The target is a nucleotidyl transferase AbiEii/AbiGii toxin family protein from Rahnella.

Target sequence: MGFALCGLKIPLSSVTETLLLRIQHICGAQGIHYFIAGATAREILLHHVYGRAIGRRTRDIDFAVFVQEWQLFDDLKQALTAAGANTIKGNAHRLVLEDIELDIIPFGGVAEANKIAWPPDREVVMAVDGFEEAFSHTILITMQSGEEIPFCSVPGLALEQPLAFVDEVRATFARLR

Starting minibinder: QTHEERMKELFKSIFRNRFREQYGNGVSDEELDEAAEELFDKAVDGGLFTPEEAIILLIFAFQ

Co-folded model of the target and the binder:
């Protein structure tokens, strides 16, 4: 179910917004669909969109990219480096742009049994199950520039029931170990 | 199998995979699946969320 959220109650830093817009423009130029995910999505939605206080702030930008083959992911990384990003030795999925780490999670055709194995060595494996479902339920958040950025979310995230379920999942993880 | 049943199996798979990435293999698949199923049933059979919404919230909770 798609949902419209319009603006920011608390502005993003100019660096963060600029980087989100760069990611949008670069992915658009490469024909790559994506969404903001992870701690980035949680922080921006809860704090900057819904105005809730949060205890911890991340500098990283986490995003998931829908790619059918590894060449598209490599092309994206090349476009990011052309825009000034630097690779990190030994890390296939992180780059640094404007002193902020970009953490990029490919999913889609590059996944096998809902897991990706990072080329060329394929020694690092990451589970990406559920990312296609998340992709079908993104919301668009309007930046101060007026551009819309897709975020992983659900309707009414700030309401008590979704947050209570999130807390219950985390409590269950803690109980199990 | 129904759409809800497929989504429940996906929820259990995500729960298990995310748990093992964070905490390793000290808990059996059976115990993880049981806990995940309980969470899914509470959310979906209780009418709080669609199966897809439950999956999104699971992913959001762990990221």
């Amino acid at each position: 179910m798609g949902f419209a959220l319009c603006g920011l109650k608390i502005p993003l830093s100019s660096v963060t917004e600029t980087l989100l817009l760069r990611i949008q423009h670069i992915c658009g130029a490469q024909g790559i669909h994506y969404f903001i995910a992870g701690a980035t999505a949680r922080e921006i939605l809860l704090h900057h969109v819904y105005g809730r206080a949060i205890g911890r702030r991340t500098r990283d930008i986490d995003f998931a990219v829908f790619v059918q083959e590894w060449q598209l992911f490599d092309d994206l990384k090349q476009a990011l480096t052309a825009a000034g990003a630097n690779t990190i030795k030994g890390n296939a999925h992180r780059l640094v742009l404007e002193d902020i780490e970009l953490d990029i999670i490919p999913f889609g055709g590059v996944a096998e049994a809902n897991k990706i194995a990072w080329p060329p060595d394929r020694e690092v494996v990451m589970a990406v199950d559920g990312f296609e479902e998340a992709f079908s339920h993104t919301i668009l958040i309007t930046m101060q520039s007026g551009e819309e950025i897709p975020f992983c979310s659900v309707p009414g995230l700030a309401l008590e029931q979704p947050l209570a379920f999130v807390d219950e999942v985390r409590a269950t993880f803690a109980r199990l170990r | 199998q129904t759409h809800e049943e497929r989504m429940k199996e996906l929820f259990k798979s995500i729960f298990r995979n995310r748990f093992r990435e964070q905490y390793g293999n000290g808990v059996s698949d059976e115990e993880l699946d049981e806990a995940a199923e309980e969470l899914f049933d509470k959310a979906v059979d209780g009418g709080l969320f669609t199966p897809e919404e439950a999956i999104i919230l699971l992913i959001f909770a762990f990221q």

All structures and binding outcomes here are computer predictions, and none has been measured.

The first mutant combines p.Arg20Lys, p.Glu37Gln and p.Phe62Val in the binder, and computed binding goes up. Positions 20 and 37 make no lasting contact with the target before or after. Position 62, in helix 3, rests against the target's Phe173 as either phenylalanine or valine, so that contact does not need an aromatic ring. Nearby, the binder's Ile55, Ile59 and Phe60 pick up the target's Glu133, Ala134 and Leu46, respectively, although binder Arg18 loses its salt bridge to target Asp129. The smaller valine may let helix 3 settle better, but the mutations are not tested separately. All three are carried forward as the parent.

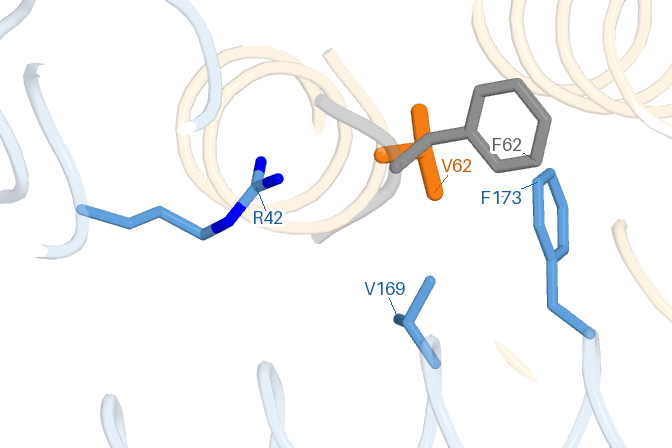
Close-up of p.Phe62Val, with the old side chain in gray, the new one in orange and the target's Arg42, Val169 and Phe173 in blue. Dashes in these pictures mark polar contacts in a single prediction; the description keeps to bonds found in a majority of the models.

Pairing p.Ser13Asp with p.Leu48Ile gives a large predicted loss. The mutant cannot be placed reliably on the target, so only the parent's contacts offer clues. Ser13, in helix 1, hydrogen-bonds to the target's Asp129, while loop residue Leu48 only grazes the target's Gln161. An aspartate at 13 would bring like charges together, a plausible cause, though the loop mutation may contribute. Neither is kept.

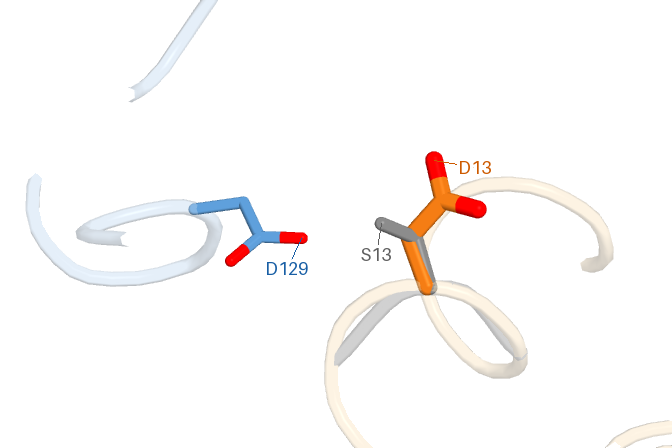
p.Ser13Asp beside the target's Asp129, with the mutant laid onto the parent's pose.

With p.Phe11Trp, p.Phe49Met and p.Ile55Val, the binder comes out far behind in the prediction, and its position on the target is uncertain. In the parent, Phe11 of helix 1 and Phe49 of the loop both meet the target's Phe165, and Phe49 also covers target Gln161 and Pro162. Ile55, in helix 3, lies against target Glu133. Enlarging one ring and replacing the other with a flexible chain could disrupt the aromatic cluster, but the shorter residue at 55 cannot be excluded. The parent stays.

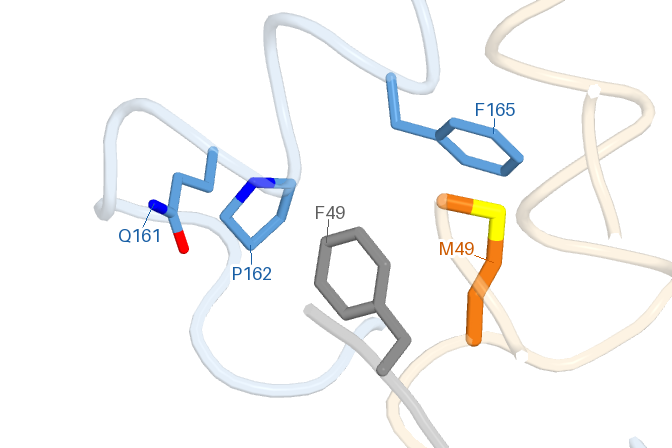
p.Phe49Met near the target's Gln161, Pro162 and Phe165, with the mutant laid onto the parent's pose.

The combination of p.Phe19Tyr and p.Leu57Phe is expected to reduce affinity sharply. In helix 1, Tyr19 retains the target's Phe173 and Leu176 and hydrogen-bonds to the backbone of Leu176 and Arg177, but no longer packs against Arg177. In helix 3, Phe57 keeps the target's Pro162 and Phe165 while losing Val154, and the binder's Phe60 loses target Leu157. A rigid ring may fit this hydrophobic patch less well than leucine, although either mutation could be responsible. Both are dropped.

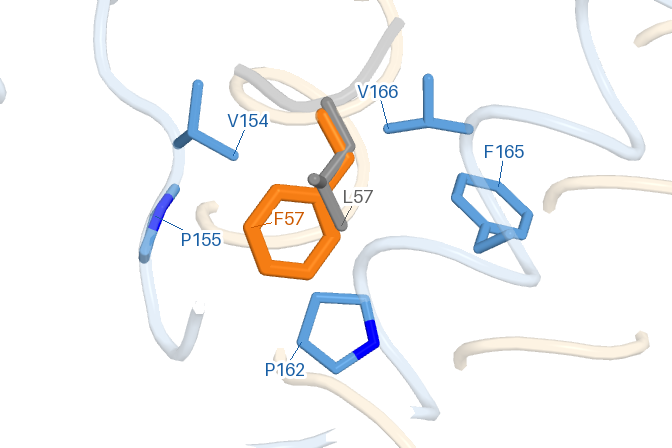
p.Leu57Phe with the target's Val154, Pro155, Pro162, Phe165 and Val166.

Computed binding falls steeply for p.Phe11Val with p.Lys42Gly, and no dependable binding mode emerges. Valine is much shorter than the ring that reaches the target's Phe165. Glycine removes the side chain with which the binder's Lys42, in helix 2, lies along the target's Glu168 and forms a salt bridge. Glycine also tends to weaken helices, so both packing and fold may suffer. The parent is unchanged.

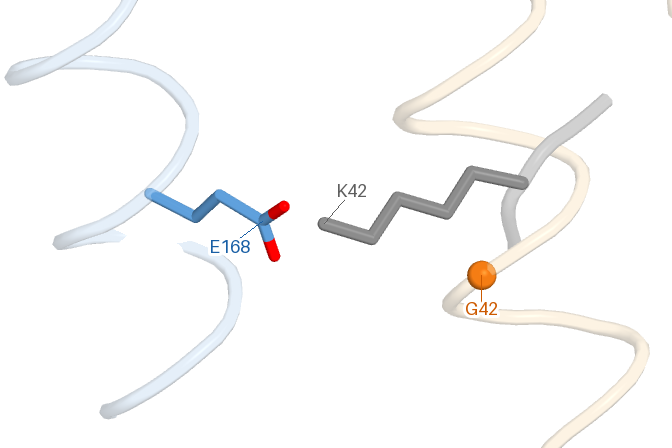
p.Lys42Gly opposite the target's Glu168.

On its own, p.Ile56Val brings a predicted loss. The parent's Ile56, in helix 3, contacts the target's Glu133, Ala134 and His137. Valine keeps His137 and picks up Pro155, but gives up Glu133 and Ala134. Isoleucine's extra carbon appears to supply the reach needed to cover this target helix, and isoleucine is retained.

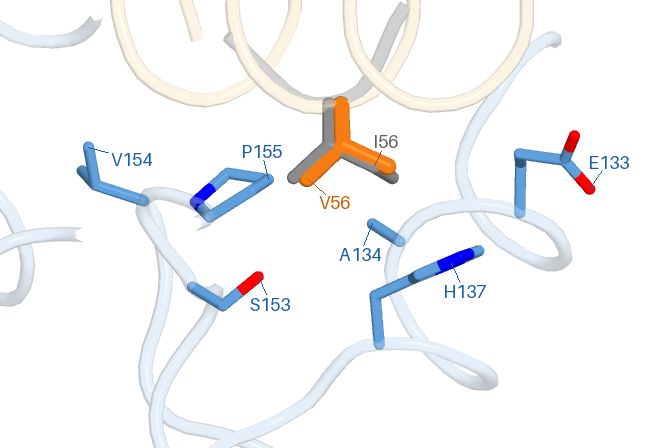
p.Ile56Val with the target's Glu133, Ala134, His137 and Pro155.

Together, p.Ser13Arg and p.Ile59Val are predicted to stabilize the complex. Arg13 replaces serine's hydrogen bond to the target's Asp129 with a salt bridge and side-chain packing, although the backbone of binder Ile14 loses its own bond to that aspartate. In helix 3, Val59 stays against target Gly130 but lets go of Ala134. Charge complementarity is an appealing explanation, consistent with the poor showing of the Asp13 mutant, but neither result isolates position 13. This mutant becomes the parent.

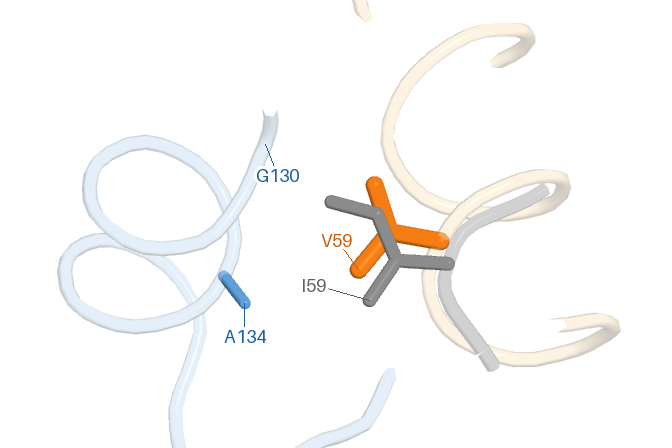
p.Ile59Val next to the target's Gly130 and Ala134.

A mutant carrying p.Glu21Gln, p.Leu39Ile and p.Ala54Gly shows a large predicted loss. Position 21 only brushes the target's Met126 and Ala127, and position 54 its Phe165, before and after. In helix 2, Ile39 holds the target's Phe165, Val169 and Thr172 but loses Glu168, while binder Leu58 gains target Val169. These modest shifts hardly explain so large a drop. Isoleucine's branching near the backbone, or glycine's flexibility within helix 3, may make the helices less favorable. None of the mutations is kept.

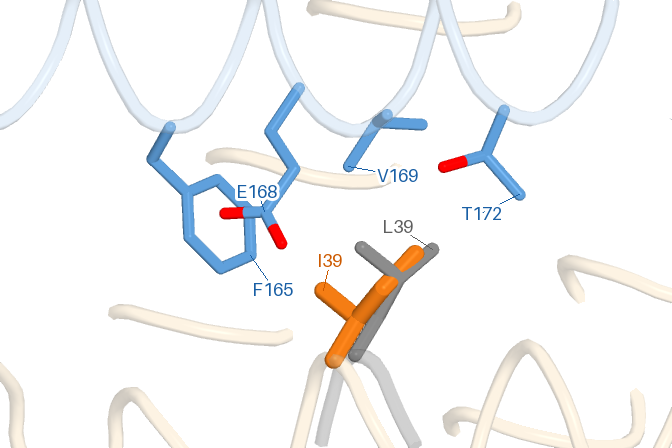
p.Leu39Ile with the target's Phe165, Glu168, Val169 and Thr172.

The single mutation p.Lys42Glu is predicted to destabilize the complex severely, leaving no trustworthy placement of the binder. It removes the salt bridge to the target's Glu168 and would set a negative charge opposite it. Lost attraction and added repulsion are the likely reasons. The earlier Gly42 mutant also lacked this bridge, which fits a preference for a positive side chain. Lysine stays.

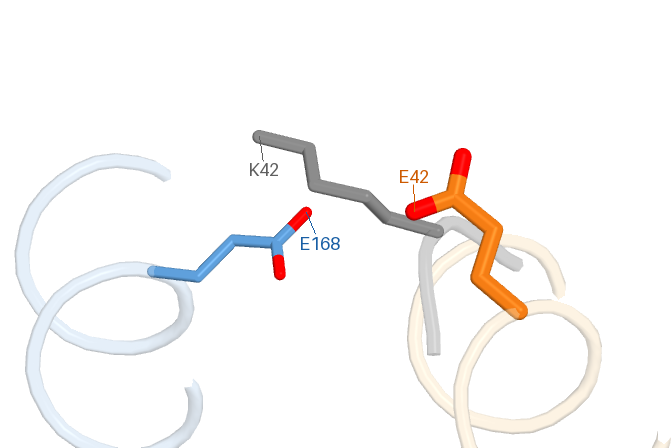
The charge reversal p.Lys42Glu and the target's Glu168.

When p.Phe19Tyr is made alone, computed binding goes down. Tyrosine again keeps the target's Phe173 and Leu176 and trades packing against Arg177 for hydrogen bonds to the target backbone. Elsewhere, contacts shift, with binder Ile56 moving from target Val154 to Pro155. A hydroxyl must shed water to make such bonds, and here they may not repay that cost and the lost packing. The earlier drop with Phe57 included was larger, hinting at a penalty from that mutation too, though the parents differ. Phe19 remains.

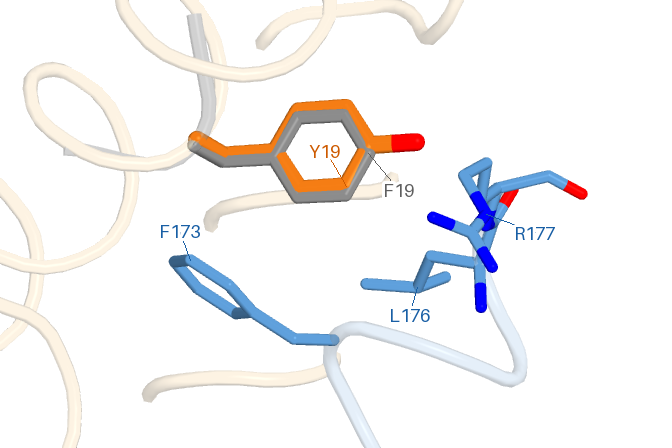
p.Phe19Tyr with the target's Phe173, Leu176 and Arg177.

The pair p.Ile55Val and p.Val59Ile comes out behind in the prediction. Val55 no longer holds contact with the target's Glu133, while the restored Ile59 regains Ala134 alongside Gly130. The binder's Arg13 also stops packing against target Asp129. Shortening position 55 may cost more than lengthening 59 returns, or valine may simply suit 59 better. The parent keeps Ile55 and Val59.

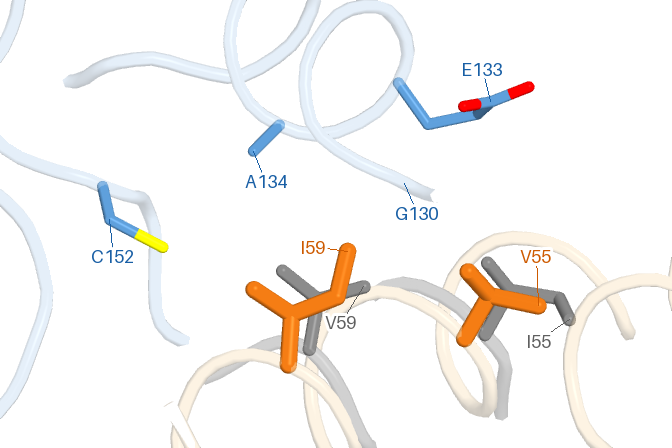
p.Val59Ile and p.Ile55Val with the target's Gly130, Glu133, Ala134 and Cys152.

At the binder's C-terminus, p.Gln63Glu sends computed binding far down. Glutamate keeps glutamine's contact with the target's Phe131 and adds a hydrogen bond from its own backbone to the target's Arg42. Binder Glu53 and Phe60 also gain target Pro155 and Val154, respectively. The contacts therefore do not explain the loss. One possibility is that an added charge is costly to bury beside Phe131. The mutation is discarded.

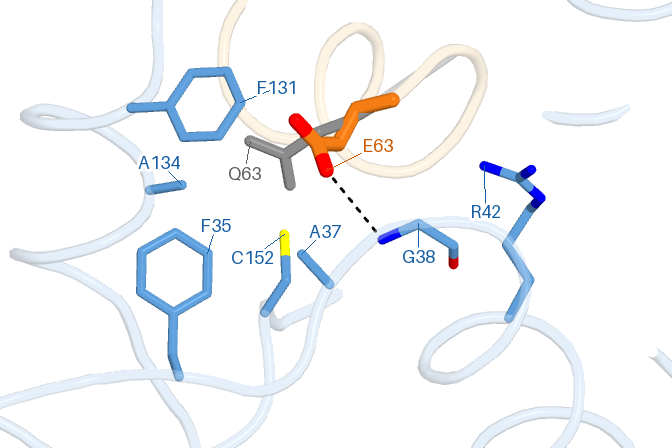
p.Gln63Glu with the target's Gly38, Arg42, Phe131 and Cys152.

Introducing p.Phe11Met and p.Glu21Met into helix 1 is expected to reduce affinity greatly. Met11 makes only glancing contact with the target's Phe165, where phenylalanine sat firmly. Met21 gains packing against target Met126, while binder Tyr23 loses a hydrogen bond to target Arg177. Mutants with tryptophan, valine or methionine at 11 all fall far behind in the prediction, suggesting that phenylalanine's shape matters, though each carries other mutations. The parent stands.

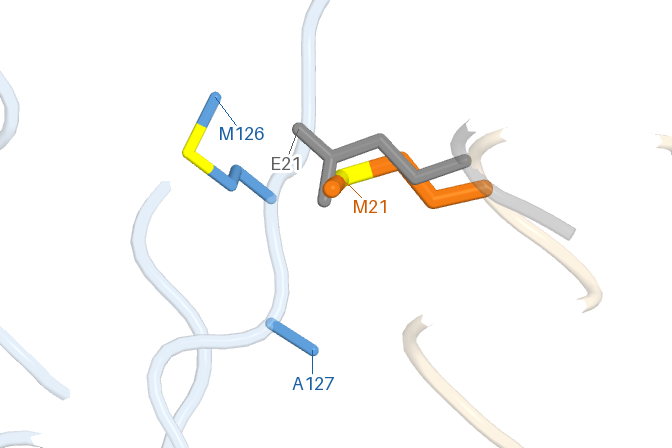
p.Glu21Met beside the target's Met126 and Ala127.

A predicted loss follows from p.Ala61Gln. Ala61, in helix 3, nestles against the target's Val166 and Val169, and its backbone hydrogen-bonds to the target's Arg42 and Arg170. Glutamine reaches target Leu157 and keeps the Arg170 bond, but loses both valines and the Arg42 bond. Farther away, binder Leu39 and Ile55 lose target Phe165 and Glu133, despite new contacts for binder Leu57 and Phe60. The longer, polar side chain probably displaces the helix from a spot suited to a methyl group. Alanine is retained.

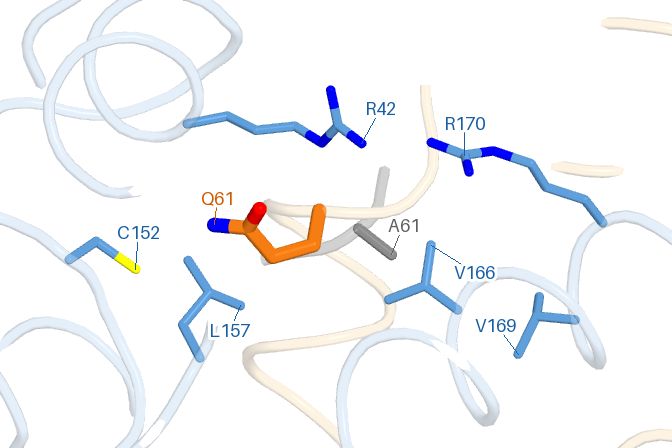
p.Ala61Gln with the target's Arg42, Leu157, Val166, Val169 and Arg170.

Combining p.Leu39Met, p.Ala61Glu and p.Gln63Arg is predicted to destabilize the complex strongly, and the binder's placement becomes unreliable. Methionine replaces a leucine that spans the target's Phe165, Glu168, Val169 and Thr172. Glutamate puts bulk and charge where alanine meets the target's valines, and arginine puts a long, positive side chain near the target's Phe131. The Gln61 result makes position 61 a suspect, but any of these could contribute. All are dropped.

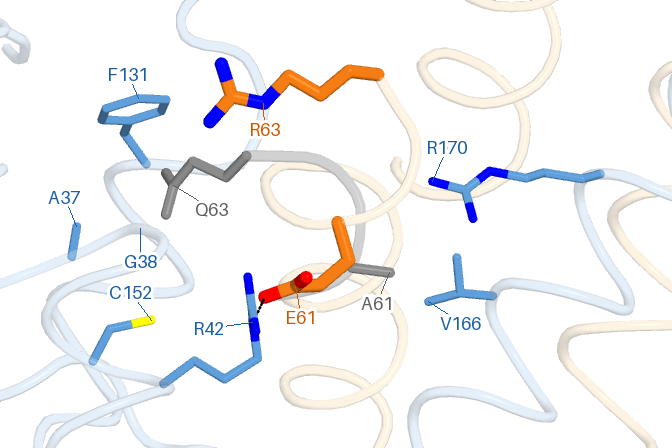
p.Ala61Glu and p.Gln63Arg with the target's Arg42, Phe131, Val166 and Arg170.

The mutation p.Gln63Asn is expected to enhance affinity. Asparagine preserves the contact with the target's Phe131 and adds a backbone hydrogen bond to the target's Arg42. Glu63 made that same bond, so the bond alone cannot account for the gain, and a shorter, neutral side chain may simply fit better. Helix 1 also adjusts: binder Asn17, Arg18 and Glu21 gain contacts with target Asp129, Ala127 and Met126, respectively, while binder Arg13, Ile14 and Arg18 give up some packing. Asn63 is carried forward.

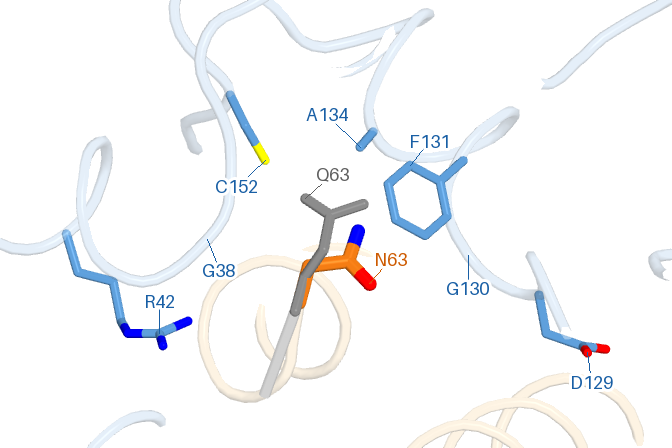
p.Gln63Asn with the target's Gly38, Arg42, Gly130 and Phe131.

The best design overall carries p.Ser13Arg, p.Arg20Lys, p.Glu37Gln, p.Ile59Val, p.Phe62Val and p.Gln63Asn. It comes out far ahead of the starting binder in the prediction, with a confidently modelled interface.

Final sequence: QTHEERMKELFKRIFRNRFKEQYGNGVSDEELDEAAQELFDKAVDGGLFTPEEAIILLVFAVN

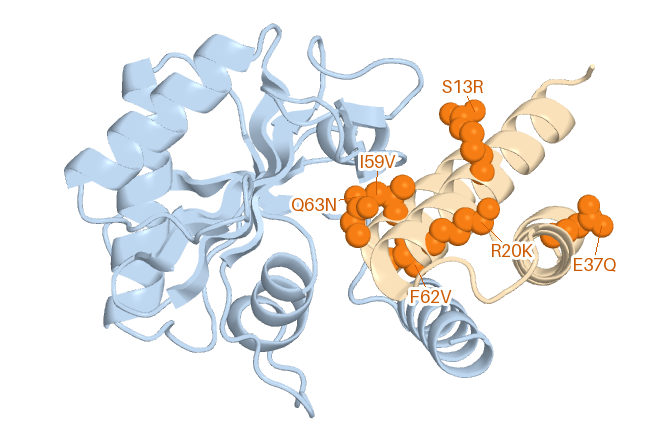
The whole final complex, with the target in pale blue, the binder in pale orange and side chains that differ from the start as orange spheres.

The predictions favor a binder that covers the target's hydrophobic face from Pro162 to Leu176 with closely fitting side chains. Binder Phe11, Leu39, Phe49 and Leu57 surround target Phe165, while binder Phe15, Phe19, Tyr23 and Val62 meet target Phe173. Along helix 3, isoleucines at 55 and 56 reach target Glu133, Val59 rests on target Gly130, and Phe60 fills the site lined by target Leu45, Val154, Leu157 and Val166. Positive side chains are favored opposite the target's acids: Lys42 for Glu168 and, less certainly, Arg13 for Asp129. At the C-terminal end, a small Ala61 and a short, neutral Asn63 are preferred, with the binder's backbone bonding to the target's Arg42 and Arg170.

Single mutations argue against glutamate at 42 or 63, tyrosine at 19, valine at 56 and glutamine at 61. Combined mutations give more tentative warnings against an acid at 13, glycine within the helices, shortening Ile55 and reshaping the residues around the target's Phe165. In these predictions, an added hydrogen bond does not reliably make up for lost packing or an ill-placed charge.